Client: The target is a glutaredoxin domain-containing protein from a protostome animal.
Its sequence: MGGAKDFVDGLINNRKVVVFSKSQCSYCHKAKAVLEGQQIKPGAMEWVDIDGRPDCSEIQDYMKVLTGARSVPRVFINGKFFGGGDDTVAASKNGKLAQLLKEAQAV
The starting antibody Fv: VH: EVKLVESGGGLVAPGGSLKLSCAASGFSFSYFRMSWVRQTPEKRLEWVAYIMGSGDWIYYPDTVKGRFTISRDNAKNTLYLQMSSLKSEDTAIYYCIREIIASKYWGQGTTLTVSS VL: DVLMTQTPLSLPVSLGDQASISCRSSQTLSGYWLLIQLEWYLQKPGQSPKLLIYRASIRASGVPDRFSGSGSGTDFTLKISRVEAEDLGVYYCFQDSYTSYTFGGGTKLEIK

A model of the two together, with the target as the first chain:
Amino acid sequence: MGGAKDFVDGLINNRKVVVFSKSQCSYCHKAKAVLEGQQIKPGAMEWVDIDGRPDCSEIQDYMKVLTGARSVPRVFINGKFFGGGDDTVAASKNGKLAQLLKEAQAV
Amino acid sequence: EVKLVESGGGLVAPGGSLKLSCAASGFSFSYFRMSWVRQTPEKRLEWVAYIMGSGDWIYYPDTVKGRFTISRDNAKNTLYLQMSSLKSEDTAIYYCIREIIASKYWGQGTTLTVSS
Amino acid sequence: DVLMTQTPLSLPVSLGDQASISCRSSQTLSGYWLLIQLEWYLQKPGQSPKLLIYRASIRASGVPDRFSGSGSGTDFTLKISRVEAEDLGVYYCFQDSYTSYTFGGGTKLEIK
Repeated sequence: MGGAKDFVDGLINNRKVVVFSKSQCSYCHKAKAVLEGQQIKPGAMEWVDIDGRPDCSEIQDYMKVLTGARSVPRVFINGKFFGGGDDTVAASKNGKLAQLLKEAQAV
Repeated sequence: EVKLVESGGGLVAPGGSLKLSCAASGFSFSYFRMSWVRQTPEKRLEWVAYIMGSGDWIYYPDTVKGRFTISRDNAKNTLYLQMSSLKSEDTAIYYCIREIIASKYWGQGTTLTVSS
Repeated sequence: DVLMTQTPLSLPVSLGDQASISCRSSQTLSGYWLLIQLEWYLQKPGQSPKLLIYRASIRASGVPDRFSGSGSGTDFTLKISRVEAEDLGVYYCFQDSYTSYTFGGGTKLEIK
């Protein structure tokens, strides 16, 4: 996990919003559509497709350490785990996502 | 091995200025949010600034906003705190912090005394 | 800002006693997050604070299992099942659930 841990830590601590994703994941596409609708500042969000990476499994192992699950998407806001795809969609509908993004200065 | 070494503390008169430095080594400095935390003589801890790895996003509480400036030089792996208009209540040990999920690495601290 | 209130301010104990320290926040610390953003620190004389517990209940690496954390919402507790001399010092709770990060006022664990 050394290289994968450093990669993940470096991303989540350097962007206001970071999403770990796989290219064929339908919940990832739904989360992306929701997040893109939030008018996030240029450069504030990093979208990472991990399925083409040689360390994909190691990244998912570290996701389990950080979040309790290997599944994608994994959404991090302000360096903290926010939720998966269902959580992100629900948070957009109830206003929590917009509020958190404003407090994180991501919008 | 992660190292954070603060320097630049000292004795300053009220209204004066001082710049603290924190030299970082043993990790990819630009990948991490960095912070300054101070501890008063009464042993109270106060988070006084943080800055994202890129330097783009910075936070200050109202107690220091307008008087303190956090900055970083990612080429030199160094974090700074420029302090001005110093008050007696700014007297504290100032710690440099590397912030990560589930852990924060603290330096050993450098002492600022504001006294006439 | 989130106010963090610790009680007691001073906790005199005998070695081998159980100790319990309370931290109450003015706002829920799970807020927008799936995971609770509450930490406990111990500061021994002459040292910087060291992390004991994160996410309210998870011991940091190398922390003995006599330390345990619990709580949710606004009410949190740190327990030490059998106090040892190395446990003496000042304990702080800390929240980073919001953009303004705040510490509790501290609890001094000391010998009766």
Where is the site?

Consultant: It spans the target's first helix around Asn13, the edge of its sheet around Lys80 and Phe81, and helices carrying Leu66 and Glu103. Numbering runs sequentially along each chain, and residues without a VH or VL label are the target's. Every structure and binding effect here is predicted by computation, not measured in a laboratory.

Client: What does VL aspartate 96 to glutamate do, in CDR-L3?

Consultant: Computed binding goes down. VL Asp96 lies against Lys80 and hydrogen-bonds to it through the backbone. Glutamate keeps the charge, yet the mutant has no reliable pose, so its extra length may fit poorly.

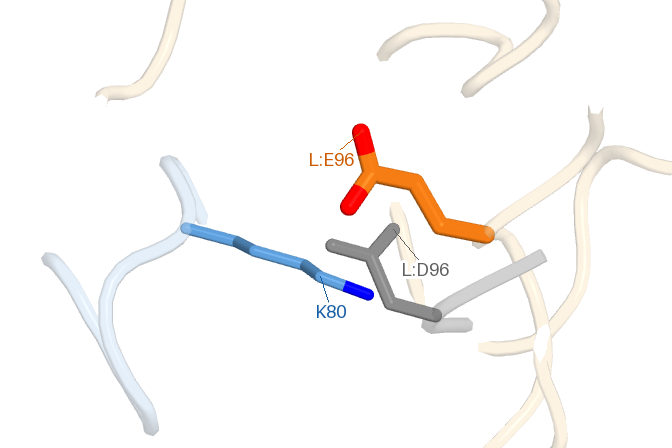
VL aspartate 96 to glutamate beside Lys80, with the old side chain gray, the new one orange and target residues blue. Each close-up shows one of several predicted models, with close polar atoms joined by dashes; some don't hold up in repeat predictions, and the text doesn't count them.

Client: And VL arginine 55 to isoleucine, in the framework?

Consultant: The calculation strongly disfavors it. The arginine donates a hydrogen bond to the backbone of Leu66, which a short, nonpolar side chain cannot do. The mutant's placement is uncertain, so that explanation is tentative.

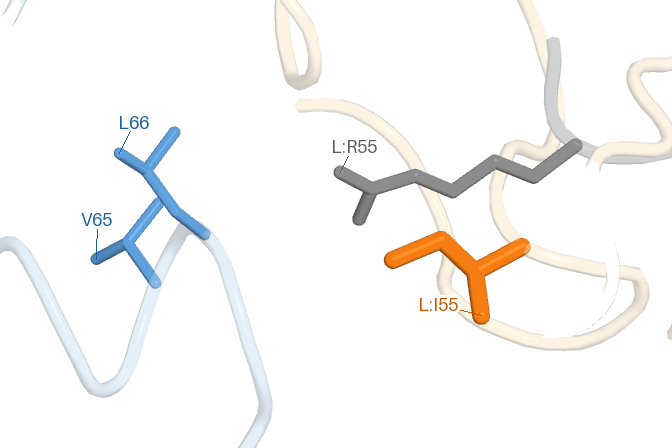
VL arginine 55 to isoleucine, near Val65 and Leu66.

Client: What about VL aspartate 96 to threonine?

Consultant: Computed binding is about unchanged. Threonine keeps the backbone hydrogen bond to Lys80 but not the packing. VL Tyr101 gains a bond to Lys80, while VH Arg33 loses one to Asn78. Compactness seems to matter more than charge here. The starting design remains the current lead.

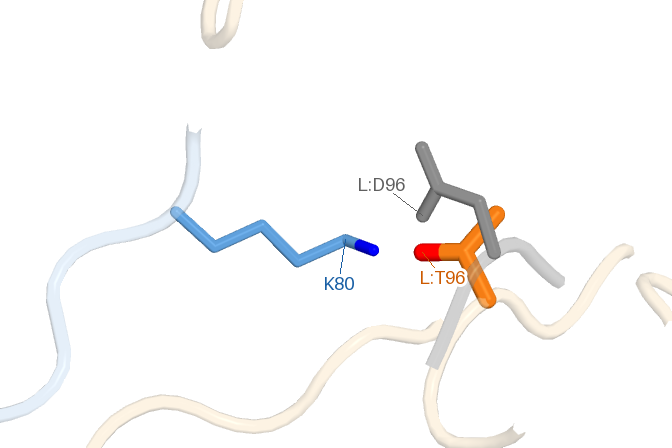
VL aspartate 96 to threonine, beside Lys80.

Client: Take VH tyrosine 31 to arginine in CDR-H1, with VH glycine 53 to leucine in CDR-H2.

Consultant: Computed binding drops sharply. In the current lead, the tyrosine rests on Gly10 and the glycine just grazes Asn13 and Asn14. Leucine could crowd that approach, but the mutant has no dependable pose and the replacements cannot be separated.

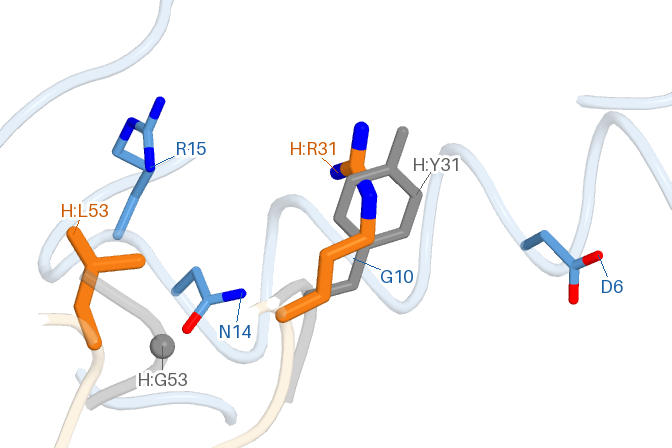
VH tyrosine 31 to arginine and VH glycine 53 to leucine, with Asp6, Gly10, Asn14 and Arg15.

Client: How about VL tyrosine 32 to tryptophan in CDR-L1, with VL aspartate 96 to glutamate?

Consultant: This pair is heavily disfavored by the calculation. VL Tyr32 packs along Gln99, Leu100 and Glu103, hydrogen-bonding to the glutamine and glutamate. No convincing pose emerges. The drop exceeds that of VL Glu96 alone, suggesting that the larger ring, which lacks the hydroxyl, adds a cost.

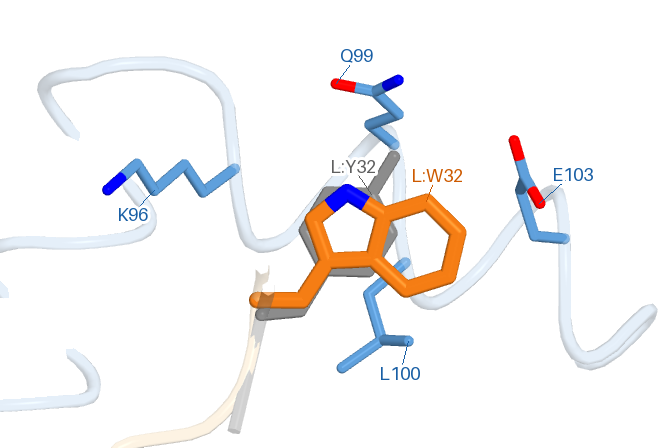
VL tyrosine 32 to tryptophan, with Lys96, Gln99, Leu100 and Glu103.

Client: And VH serine 30 to threonine in CDR-H1, with VH tryptophan 57 to aspartate in CDR-H2?

Consultant: Computed binding goes down. Threonine preserves the backbone hydrogen bond to Asn14. The tryptophan covers Lys16 and Ala44, whereas aspartate forms a salt bridge with Lys16 and leaves Ala44. VL Tyr32 also loses its bond to Glu103. An exposed charge pair may be poor compensation for a broad ring.

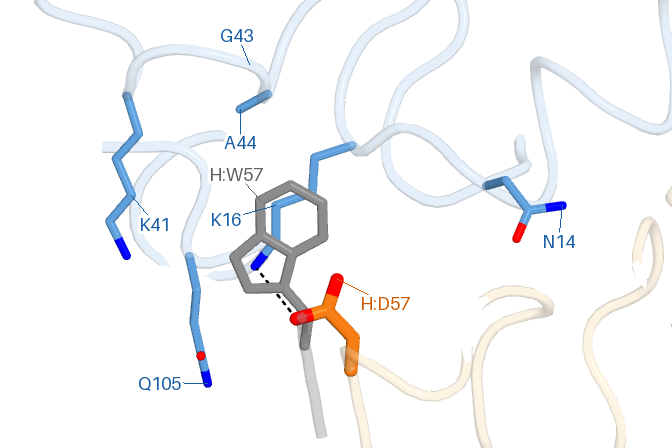
VH tryptophan 57 to aspartate, near Lys16, Lys41 and Ala44.

Client: What happens with VL tyrosine 32 to lysine and VL aspartate 96 to tryptophan?

Consultant: The calculation disfavors them by a wide margin. Lysine gives up the aromatic face on Leu100, and tryptophan brings bulk where a small residue meets Lys80. Either could be responsible, and the pose is too uncertain to tell.

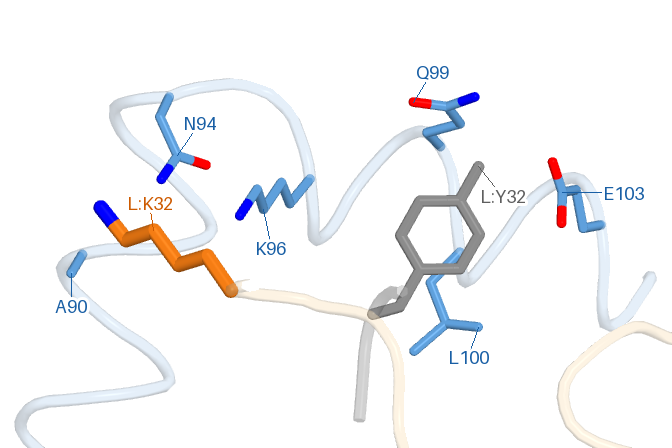
VL tyrosine 32 to lysine, overlaid on the current lead's pose near Lys96, Gln99, Leu100 and Glu103.

Client: Consider VH isoleucine 101 to asparagine in CDR-H3, with VL tyrosine 32 to aspartate.

Consultant: Computed binding falls steeply, with no trustworthy pose. The isoleucine sits against Leu66 and the tyrosine against Leu100, so both replacements put polar groups where hydrophobic surfaces meet. The aspartate might also repel Glu103.

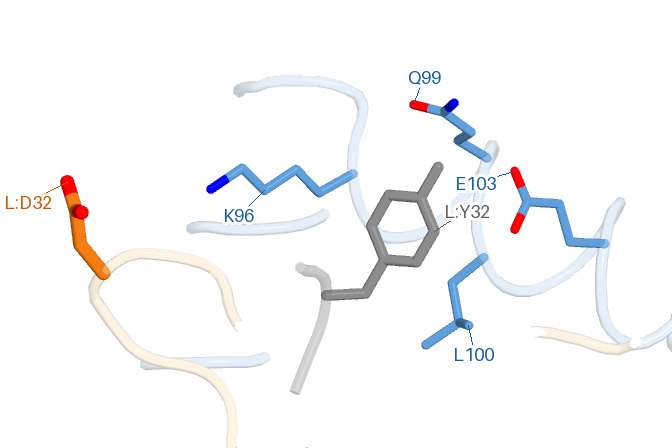
VL tyrosine 32 to aspartate, overlaid on the current lead's pose near Gln99, Leu100 and Glu103.

Client: And VH isoleucine 100 to asparagine in CDR-H3, with VL threonine 99 to asparagine in CDR-L3?

Consultant: Computed binding goes up. VH Ile100 has no consistent target contact, but asparagine there hydrogen-bonds to Asp9. VL Asn99 keeps the threonine's packing on Glu103 and adds a bond to its backbone. Both amides find polar partners, so either may contribute. This mutant becomes the current lead.

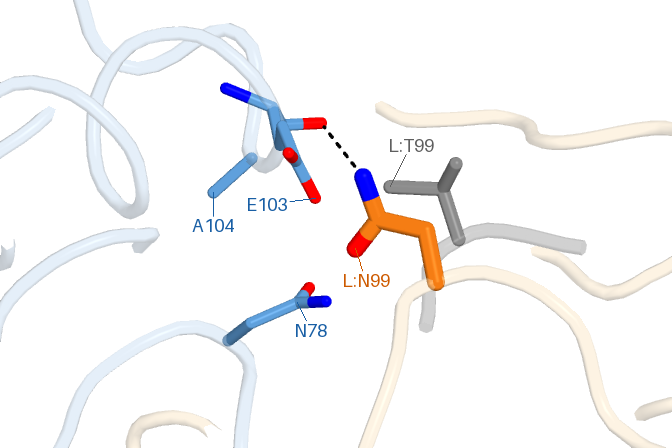
VL threonine 99 to asparagine, with Asn78, Glu103 and Ala104.

Client: What of VH glycine 53 to asparagine with VH tryptophan 57 to threonine?

Consultant: They are strongly disfavored by the calculation. The glycine now makes a backbone-to-backbone hydrogen bond with Asn13, which gives way to asparagine packing on Asn13 and Asn14. Threonine bonds to Lys16 but leaves Ala44, and VH Ser30 loses its bond to Asn14. A side chain at VH 53 may disturb the loop's close fit.

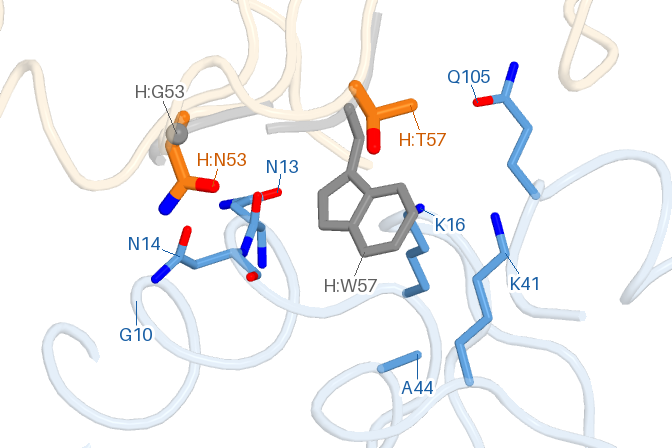
VH tryptophan 57 to threonine and VH glycine 53 to asparagine, with Asn13, Asn14, Lys16 and Ala44.

Client: And VH glycine 53 to asparagine with VH tryptophan 57 to histidine?

Consultant: Computed binding again goes far down, this time without a reliable pose. A smaller aromatic ring for Lys16 and Ala44 does not rescue the pair. Every mutant so far lacking VH Gly53 fares badly, though each carries another replacement.

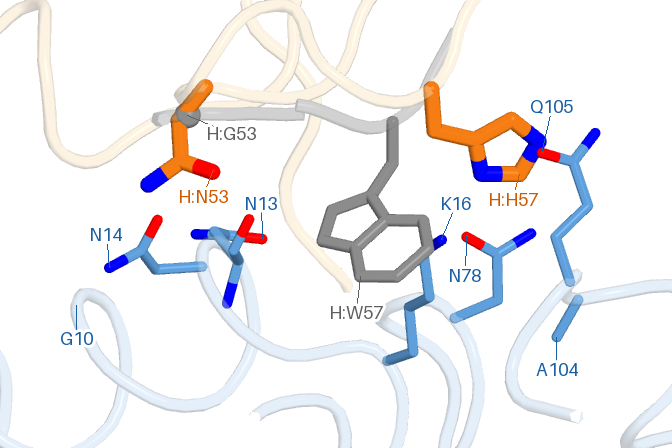
VH tryptophan 57 to histidine and VH glycine 53 to asparagine, near Asn13, Asn14 and Lys16.

Client: How do VH serine 54 to glycine in CDR-H2 and VL leucine 34 to valine in the framework fare?

Consultant: The calculation is indifferent, so neither is kept. The serine's bond to Asn14 uses the backbone, and glycine retains it. Valine touches Phe81 and Phe82 as leucine does, adding Gly83, Asp87 and a backbone bond with Phe82. These extra contacts bring the pair no evident gain.

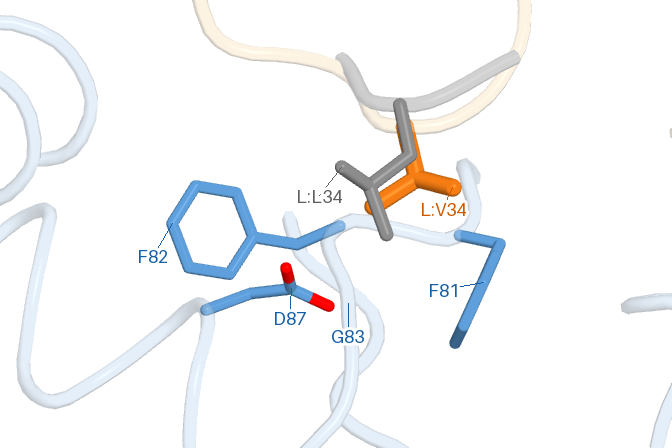
VL leucine 34 to valine, with Phe81, Phe82, Gly83 and Asp87.

Client: What about VH serine 30 to asparagine?

Consultant: Computed binding holds about level. The backbone hydrogen bond to Asn14 persists, as it does with threonine, so the side chain probably matters little. VL Tyr32 loses its bond to Gln99 at no apparent cost.

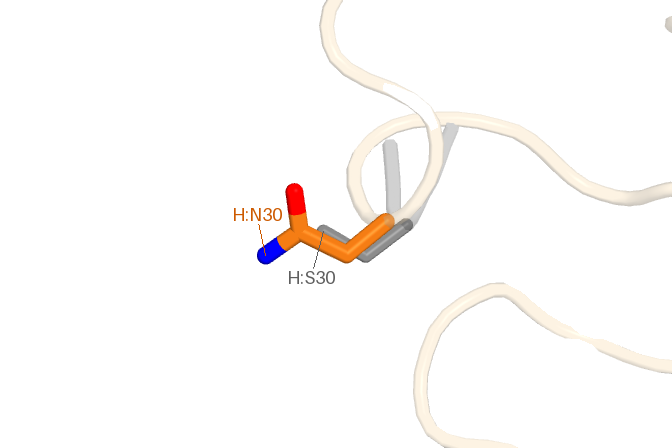
VH serine 30 to asparagine, with no target residue near enough to draw.

Client: And VH tyrosine 31 to arginine with VL arginine 55 to lysine?

Consultant: Computed binding hardly moves, and the current lead stays. Like tyrosine, VH Arg31 lies on Asp6 and Gly10 and holds Asn13 through the backbone, and it adds a bond to the backbone of Asp6. Lysine, still a long positive donor, keeps the bond to Leu66. This tolerance points toward VH Leu53 as the earlier problem, although the background differs.

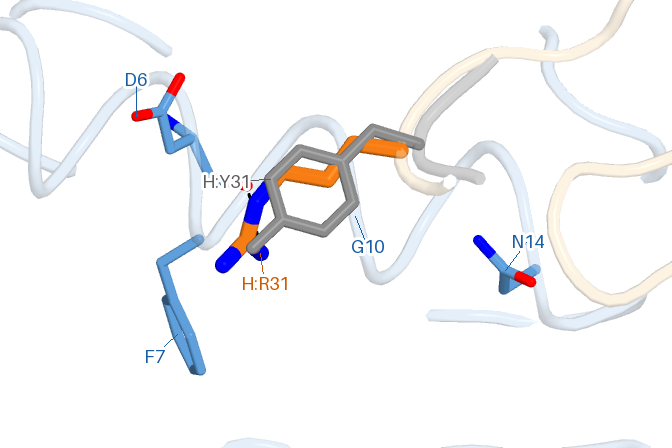
VH tyrosine 31 to arginine, with Asp6, Phe7, Gly10 and Asn14.

Client: What does VL leucine 35 to tyrosine do, in the framework?

Consultant: It is favored by the calculation and becomes the current lead. Both residues pack on Phe81, and one aromatic ring may suit another better. Elsewhere VL Gln37 gains a hydrogen bond to Lys80, while VL Tyr32 and VL Arg55 lose theirs to Gln99 and Leu66. The contacts do not fully explain the gain, and the Leu66 bond appears dispensable here.

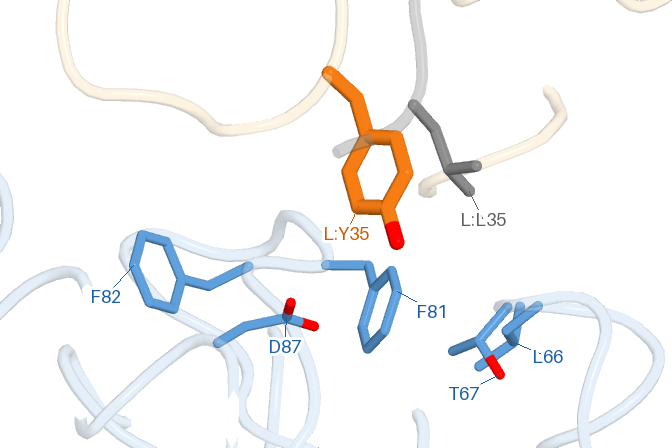
VL leucine 35 to tyrosine, with Leu66, Thr67, Phe81 and Phe82.

Client: Take VH phenylalanine 32 to leucine in CDR-H1, with VH asparagine 100 to aspartate.

Consultant: Computed binding goes down a long way. Either residue at VH 32 only brushes Asp9 and Asn13. VH Asn100 hydrogen-bonds to both, whereas aspartate keeps no stable contact. Losing the amide donor and placing a negative charge near Asp9 is the likely cause, though the leucine may contribute.

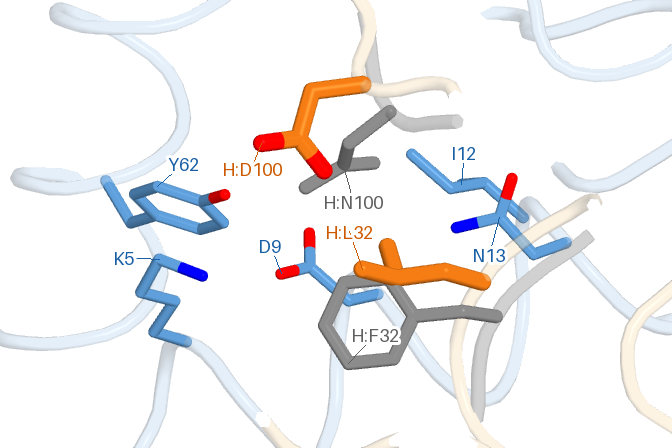
VH asparagine 100 to aspartate and VH phenylalanine 32 to leucine, with Asp9, Ile12 and Asn13.

Client: And VH alanine 102 to leucine in CDR-H3, with VL tryptophan 33 to serine in the framework?

Consultant: The calculation favors the pair, making it the current lead. Leucine reaches Leu66, where alanine has no lasting contact. Serine trades the tryptophan's packing on Ile77, Lys80, Phe82 and Leu100 for a hydrogen bond to the backbone of Phe81. VL Tyr32 now meets Ile77, perhaps using the vacated space. Neither replacement can be credited alone.

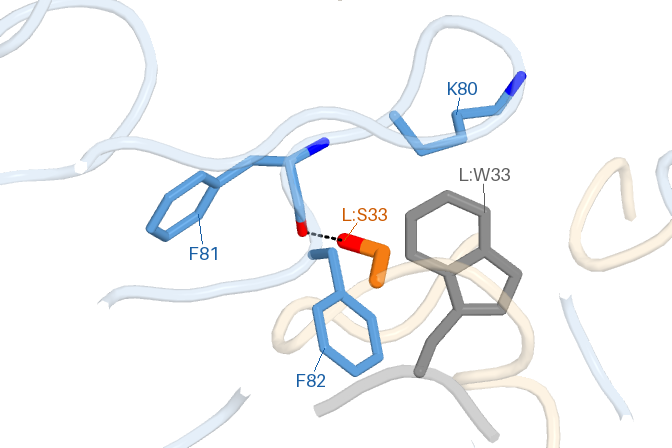
VL tryptophan 33 to serine near Lys80, Phe81 and Phe82, with the previous binder overlaid on the new pose.

Client: Which design is best overall?

Consultant: That one, carrying VH Asn100 and Leu102 with VL Ser33, Tyr35 and Asn99. Its computed binding is far above the start's, and its interface is confidently predicted.
Its sequence: VH: EVKLVESGGGLVAPGGSLKLSCAASGFSFSYFRMSWVRQTPEKRLEWVAYIMGSGDWIYYPDTVKGRFTISRDNAKNTLYLQMSSLKSEDTAIYYCIRENILSKYWGQGTTLTVSS VL: DVLMTQTPLSLPVSLGDQASISCRSSQTLSGYSLYIQLEWYLQKPGQSPKLLIYRASIRASGVPDRFSGSGSGTDFTLKISRVEAEDLGVYYCFQDSYNSYTFGGGTKLEIK

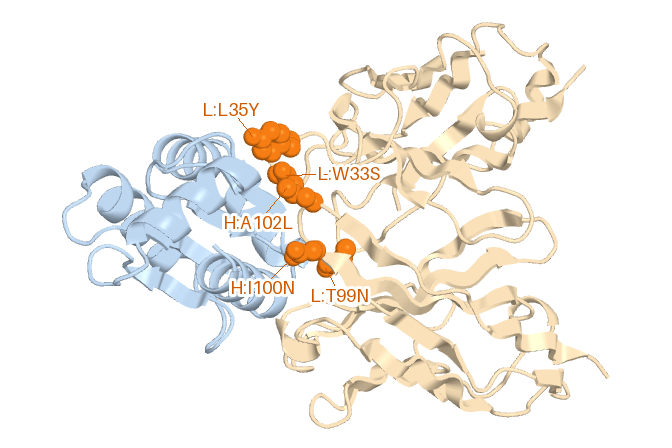
The final complex, with the target pale blue, the binder pale orange and side chains differing from the start as orange spheres.

Client: What does this target want from a binder?

Consultant: Around the first helix, the predictions favor a neutral amide at VH 100 for Asp9 and Asn13, glycine at VH 53, and tryptophan at VH 57 over Lys16 and Ala44. VH 30, 31 and 54 bond through their backbones and tolerate some variation.

At Leu66 they favor hydrophobic side chains at VH 101 and 102, and a long donor at VL 55. Along Phe81 and Phe82 they favor serine at VL 33, an aliphatic residue at VL 34 and tyrosine at VL 35, which in the final model also bonds to the backbone of Thr67. Tyrosine suits VL 32 between Ile77 and Leu100, asparagine suits VL 99 by Asn78 and Glu103, and VL 96 does best kept compact beside Lys80.

The predictions argue against an acid facing Asp9, added bulk at VH 53 or VL 96, isoleucine at VL 55, and replacing VH Trp57 or VL Tyr32. Many of these preferences come from paired replacements, so they are less certain for any single position.